Tuning a nanobody against a bacterial DUF2442 domain-containing protein

The target, a bacterial DUF2442 domain-containing protein: MIPKVIEIKPLEGYRLWLRFHDGTSGTVDLSAELWGPMFEPLKDKNLFAQATIDPELETVTWPNGADLAPEFLYQQTVQS

The starting nanobody, numbered sequentially along its chain: EVQLVESGGGLVQAGGSLRLSCVASGIIVSLNRIAWYRQPPGNERDWVATIRGDRIHYADSVKGRFTVSRDNAKNTLYLQMNSLEPEDTATYYCWDKRNQIWGQGTLVTVSS

Predicted complex (target, then binder):
Amino acid sequence: MIPKVIEIKPLEGYRLWLRFHDGTSGTVDLSAELWGPMFEPLKDKNLFAQATIDPELETVTWPNGADLAPEFLYQQTVQS
Amino acid sequence: EVQLVESGGGLVQAGGSLRLSCVASGIIVSLNRIAWYRQPPGNERDWVATIRGDRIHYADSVKGRFTVSRDNAKNTLYLQMNSLEPEDTATYYCWDKRNQIWGQGTLVTVSS
Repeated sequence: MIPKVIEIKPLEGYRLWLRFHDGTSGTVDLSAELWGPMFEPLKDKNLFAQATIDPELETVTWPNGADLAPEFLYQQTVQS
Repeated sequence: EVQLVESGGGLVQAGGSLRLSCVASGIIVSLNRIAWYRQPPGNERDWVATIRGDRIHYADSVKGRFTVSRDNAKNTLYLQMNSLEPEDTATYYCWDKRNQIWGQGTLVTVSS
């Protein structure tokens, strides 16, 4: 089964609160993901806070085109 | 006409290793989100790993034992599976997120 992100709230400290299609929700800390050409710019807190859900990918995306695999986000959410 | 073809499955003893291949046509693997999934007998498909650009994420159950790599010249994604356990027995699939296309799968059987 492929997880789908349905709700997002950006939090302080490079964290997101997420809810998935199956009702699972929680907070993920993305500070360790902010490397490489696409993700390093997200260290800018204003850009990080502009995270939204891409309706086609059904996962988190940022205005610069960065996105994260919903499976990774789901695994991190379940562990939190 | 997007197509993914898995190969490399077989019978292996516990503790052994296998390398699976996913050959793509109609897409460029370096530009797409491609995942490995597996379906154990009688169960639903489980996520194994995803590669997107230079970013690779693994399910916790395989982290440290499985490695994804890519050969851009051959348009091929690999899954190197080490320290195999009987619970790794499954049909392994590659999946392209953008086109929502699955390969046919390759069976891996790990004997105890």

The site combined acidic and hydrophobic surfaces. The nanobody's CDR2 reached target E33, W35, F39 and the D67–A69 loop, while its framework lay against target I2 and the helical residues E71, F72, Q75 and Q79. CDR1 and CDR3 both met target L57. All structures and outcomes here were computed, with each design judged at its predicted interface, and none was measured.

1. The first trial was H57I/Y58T, in CDR2. Binder H57 hydrogen-bonded to target E33 and packed against F72, while the Y58 backbone bonded to target Q75. The variant ranked far lower than the start. It had no reliable pose, and either mutation could have been responsible.

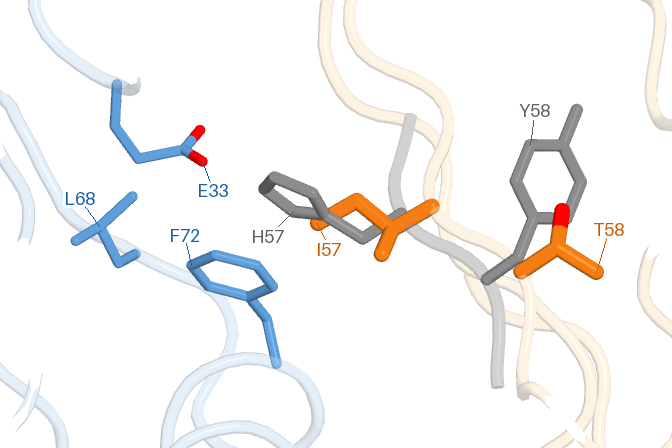
H57I/Y58T near target E33, L68 and F72, with old side chains gray, new ones orange and target residues blue. Dashes in these pictures mark polar contacts in a single prediction; some don't hold up in repeat predictions, and the text doesn't count them.

2. H57L changed only the histidine touching target E33 and F72. The ranking was essentially unchanged, so the start remained the working design. Leucine kept the F72 contact, which may have been enough here, although the E33 bond and some contacts with target Q75 and L57 disappeared.

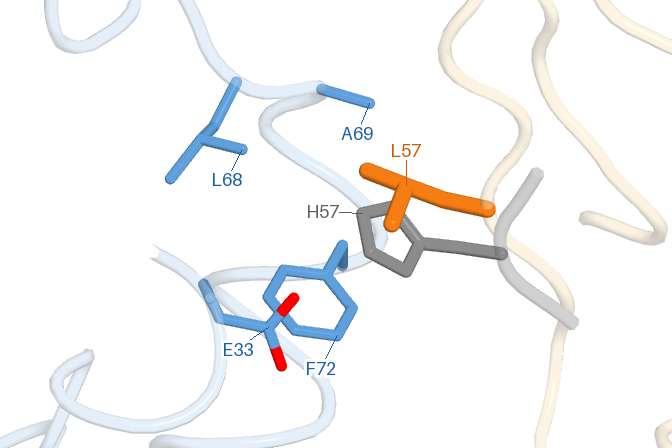
H57L beside target E33, L68, A69 and F72.

3. R55D/H57M paired another histidine replacement with a change at CDR2's R55. This arginine formed a salt bridge with target E33, bonded to the backbone of E33 and W35, and lay against W35 and F39. Predicted binding was far worse, and no dependable pose emerged. Putting a negative charge near E33 was a plausible cause, though it was not tested alone.

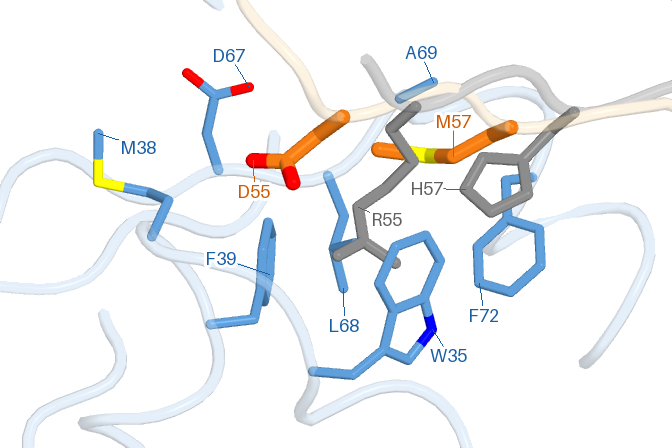
R55D/H57M with target W35, F39, D67 and F72.

4. R55I isolated that arginine, with its hold on target E33, W35 and F39. The modelled interaction got weaker, and the pose was uncertain. Isoleucine has neither arginine's charge nor its hydrogen-bond donors, so hydrophobic packing alone seemed insufficient.

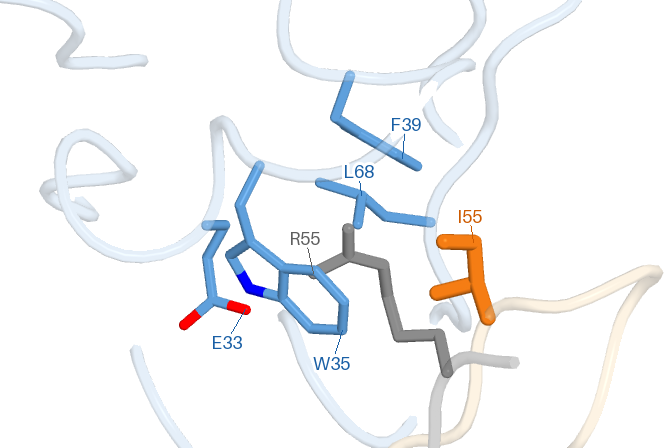
R55I among target E33, W35, F39 and L68.

5. D54F/R55F/H57M replaced both CDR2 residues bonded to target E33, along with D54, which only grazed target W35. This variant ranked far lower. With no trustworthy pose, I could only infer that the added hydrophobic surface failed to replace the polar bonds.

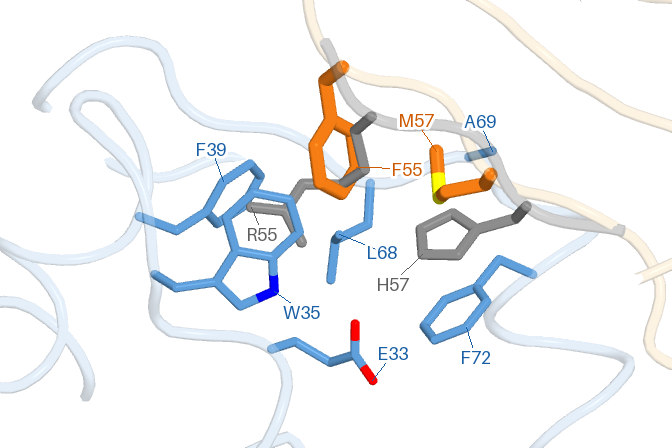
R55F and H57M near target E33, W35, F39 and F72.

6. R52K/R55F changed two CDR2 arginines. R52 bonded to target D67 through both a salt bridge and the backbone, and touched L68; R55 held E33, W35 and F39. The pair was predicted to bind worse, again without a settled pose. Lysine preserved the charge at 52, but the loss of R55 obscured whether it was an adequate substitute.

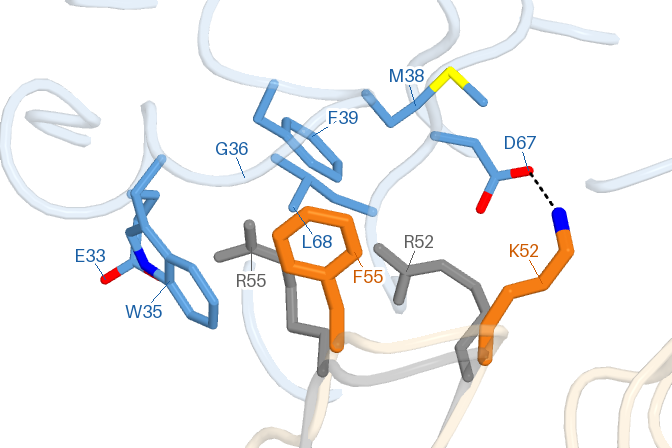
R52K/R55F with target E33, W35, F39 and D67.

7. Next came R33L/H57Y. In CDR1, R33 touched target L57 and formed a salt bridge with D67, while H57 met target E33 and F72. The modelled interaction got much stronger, and this became the working design. Binder L33 packed against target A69 and P70, and Y57 kept both histidine contacts. Binder T50 gained a hydrogen bond to target E71, and R98 a salt bridge to E56, although W47 left F72. Leucine plausibly suited the nonpolar alanine and proline, but the credit belonged to the pair.

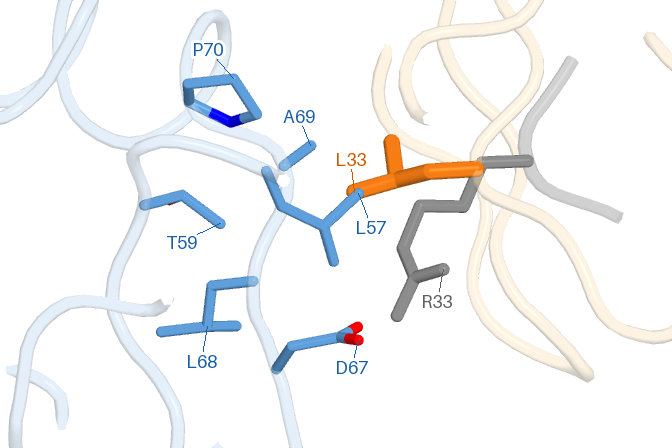
R33L beside target L57, D67, A69 and P70.

8. S30D altered a CDR1 serine with no persistent target contact. It ranked higher and was carried forward. The aspartate made no lasting contact either. Elsewhere, binder W47 regained target F72 and R52 reached A69, while L33 left P70, and Y57 and Y58 lost their hydrogen bonds. These contacts did not clearly explain the gain.

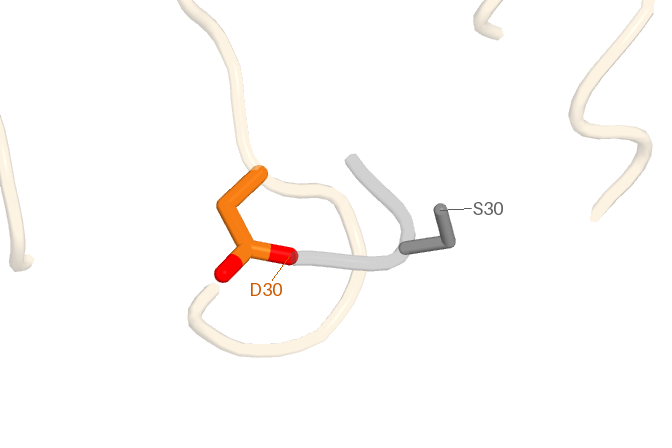
S30D, with no target residue close enough to draw.

9. R98N changed a CDR3 arginine that now only brushed target E56. Predicted binding became far worse. Asparagine found no stable contact, and the nanobody adopted a different pose. Attraction to the acidic target may have mattered, but so light a contact hardly accounted for the drop.

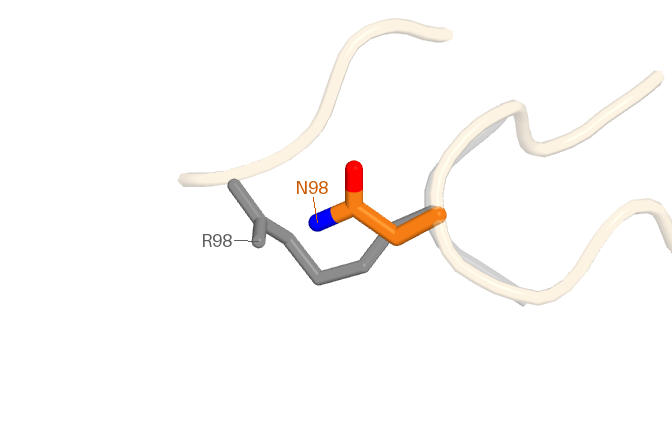
R98N, with no target residue within drawing range.

10. T50V/Y57I acted on CDR2. T50 touched target A69 and hydrogen-bonded to E71, while Y57 rested against L68, A69 and F72. The variant ranked far below the working design and lacked a credible pose. Both a hydroxyl partner for E71 and an aromatic ring were gone, and either might have mattered.

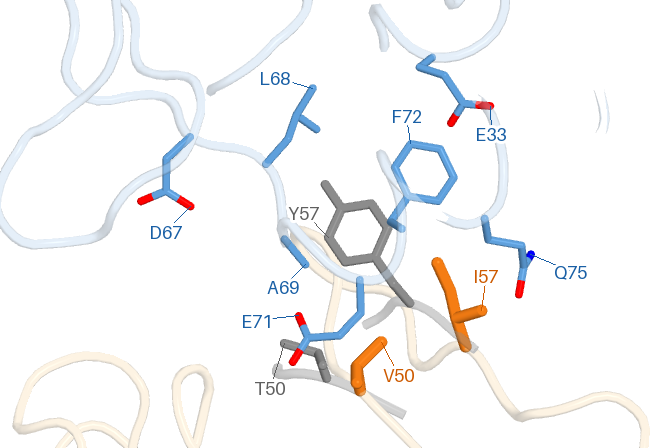
T50V/Y57I near target L68, A69, E71 and F72.

11. R52I/R55Q replaced the arginines salt-bridged to target D67 and E33, respectively. The modelled interaction got much weaker, with no convincing pose. Neutral side chains presumably complemented this acidic region poorly.

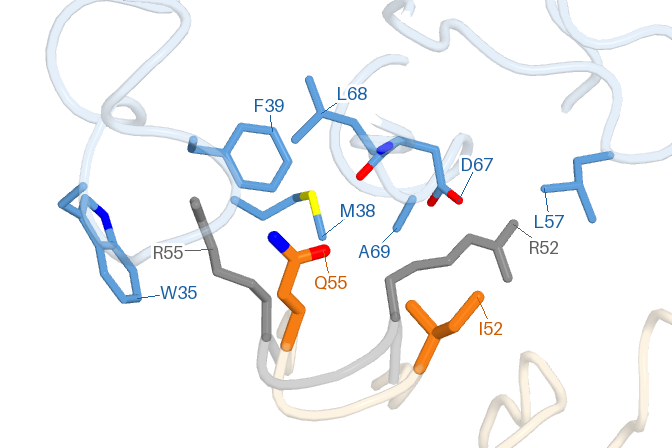
R52I/R55Q with target W35, F39, D67 and L68.

12. R55V returned to the arginine spanning target E33, W35 and F39. The design was predicted to bind far worse. Valine held no lasting contact, the pose shifted, and contacts with target M1, L57 and Q75 were lost. As with isoleucine, a short, uncharged side chain apparently could not anchor the loop.

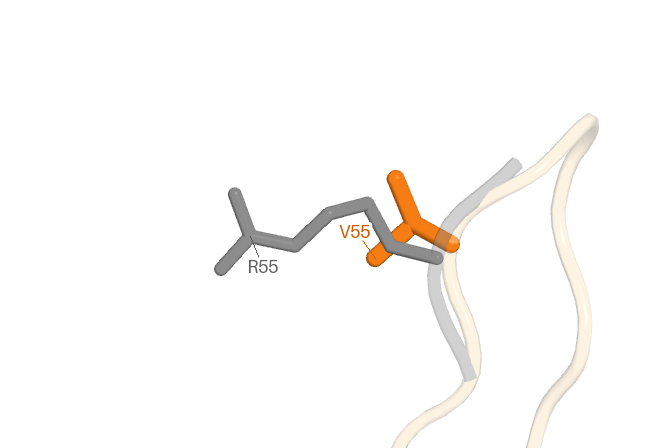
R55V, with no target residue near enough to show.

13. Y57L replaced the binder's ring lying against target L68, A69 and F72. It ranked far lower. Leucine kept A69 and F72 but lost L68, while the binder's T50 bond to target E71 and R45 contact with M1 also vanished. Since leucine had been tolerated in trial 2, the value of a ring seemed to depend on the surrounding design.

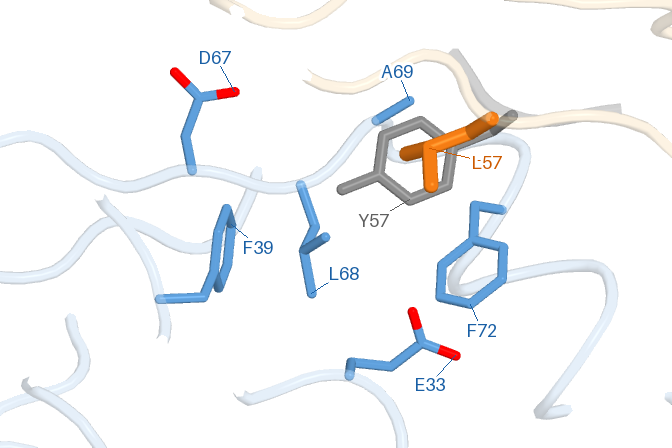
Y57L beside target L68, A69 and F72.

14. L33F/Y57H/K97H touched every CDR. Binder L33 and K97 both lay against target L57, K97 also formed a salt bridge with E58, and Y57 covered L68, A69 and F72. The combination was predicted to bind better and became the working design. F33 spanned target L57, A69 and P70, and H57 bonded to E33 while touching F72. H97 met target P70 and bonded to E71, and Y58 recovered its backbone bond to Q75. Fuller coverage around P70 may have helped, although no mutation was isolated.

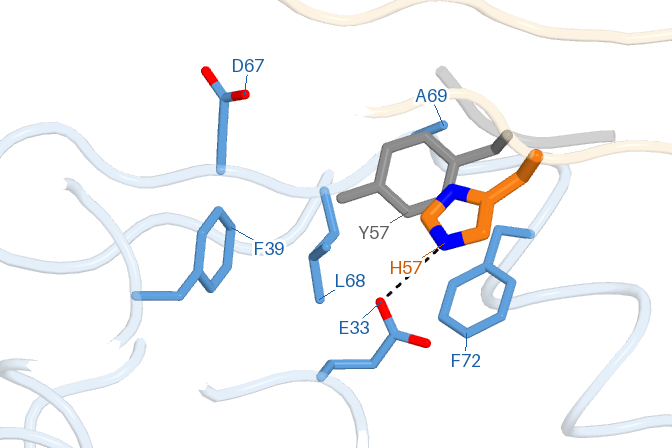
Y57H with target E33, L68, A69 and F72.

15. H57L was tried in this new setting, where histidine again engaged target E33 and F72. The modelled interaction got much weaker. Leucine touched F72 and Q75 in a shifted pose, with binder F33 moving from target L57 and P70 to F72. The histidine probably helped fix this design's orientation, a role less evident in the start.

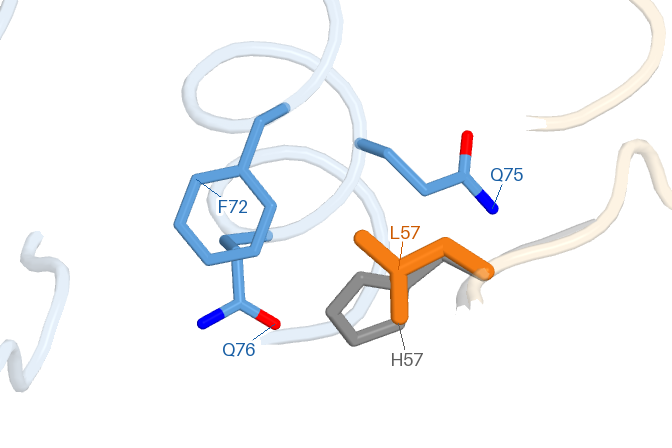
H57L near target F72, Q75 and Q76.

16. T50D/R52I/A59M changed CDR2 residues that bonded to target E71, bridged to D67 and grazed Q75, respectively. The result ranked far lower. In a different pose, binder I52 lay against target E33, W35 and F39, D50 skimmed W35–P37, and M59 had no regular partner. Adding a negative charge and removing a positive one may have disfavored the original position beside E71 and D67.

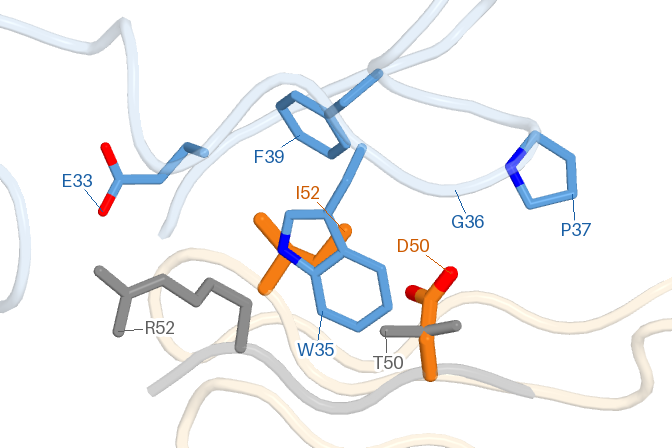
T50D and R52I near target E33, W35, P37 and F39.

17. T50I/R55L/Y58N changed the binder's partners for target E71, for the E33/W35/F39 patch and for Q75, respectively. Predicted binding was far worse. The pose shifted, leaving I50 only faintly in contact, L55 against target F72 and N58 without a consistent partner. Binder R52 also lost its salt bridge to D67. The loss of polar anchors was a likely cause, but the individual effects could not be separated.

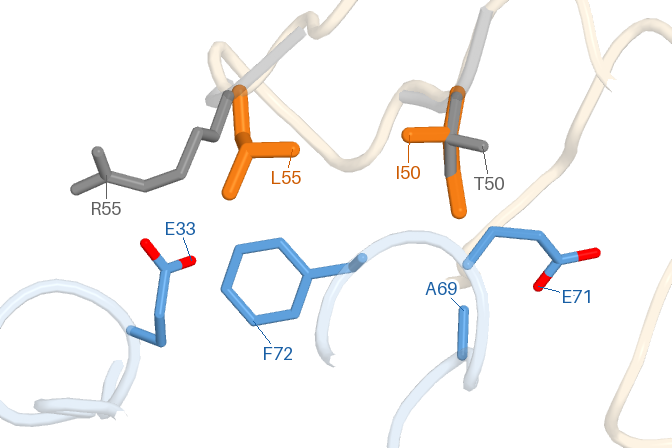
T50I and R55L with target E33, A69, E71 and F72.

The best design came from trial 14. It carried S30D/R33F/K97H relative to the start, with histidine restored at 57. It ranked far higher than the start and had a confidently predicted interface.

Its sequence was: EVQLVESGGGLVQAGGSLRLSCVASGIIVDLNFIAWYRQPPGNERDWVATIRGDRIHYADSVKGRFTVSRDNAKNTLYLQMNSLEPEDTATYYCWDHRNQIWGQGTLVTVSS

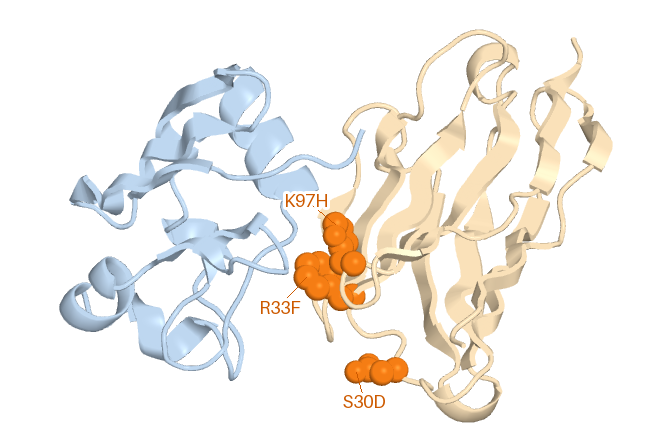
The final complex, with the target pale blue, the binder pale orange and side chains differing from the start as orange spheres.

So what did this target want? The predictions favored arginine at binder position 55, bonding to target E33 and the nearby backbone while lying against W35 and F39. At 57 they favored histidine or tyrosine against target F72. The best design also kept R52 for target D67 and T50 for E71, though neither was changed alone.

As parts of combinations, the predictions favored a hydrophobic residue at binder 33 by target L57, A69 and P70, and histidine at 97 by P70 and E71. They also preferred D30 and R98, for unclear reasons. The untested binder residues Y37, W47, D60, W95 and W102 completed the interface, with aromatic rings against target I2, E71 and F72, and D60 bonding to Q75 and Q79. The changes to avoid, by these predictions, were replacing R55, trading CDR2's polar anchors for hydrophobic or acidic side chains, and putting an aliphatic residue at 57 in the improved designs.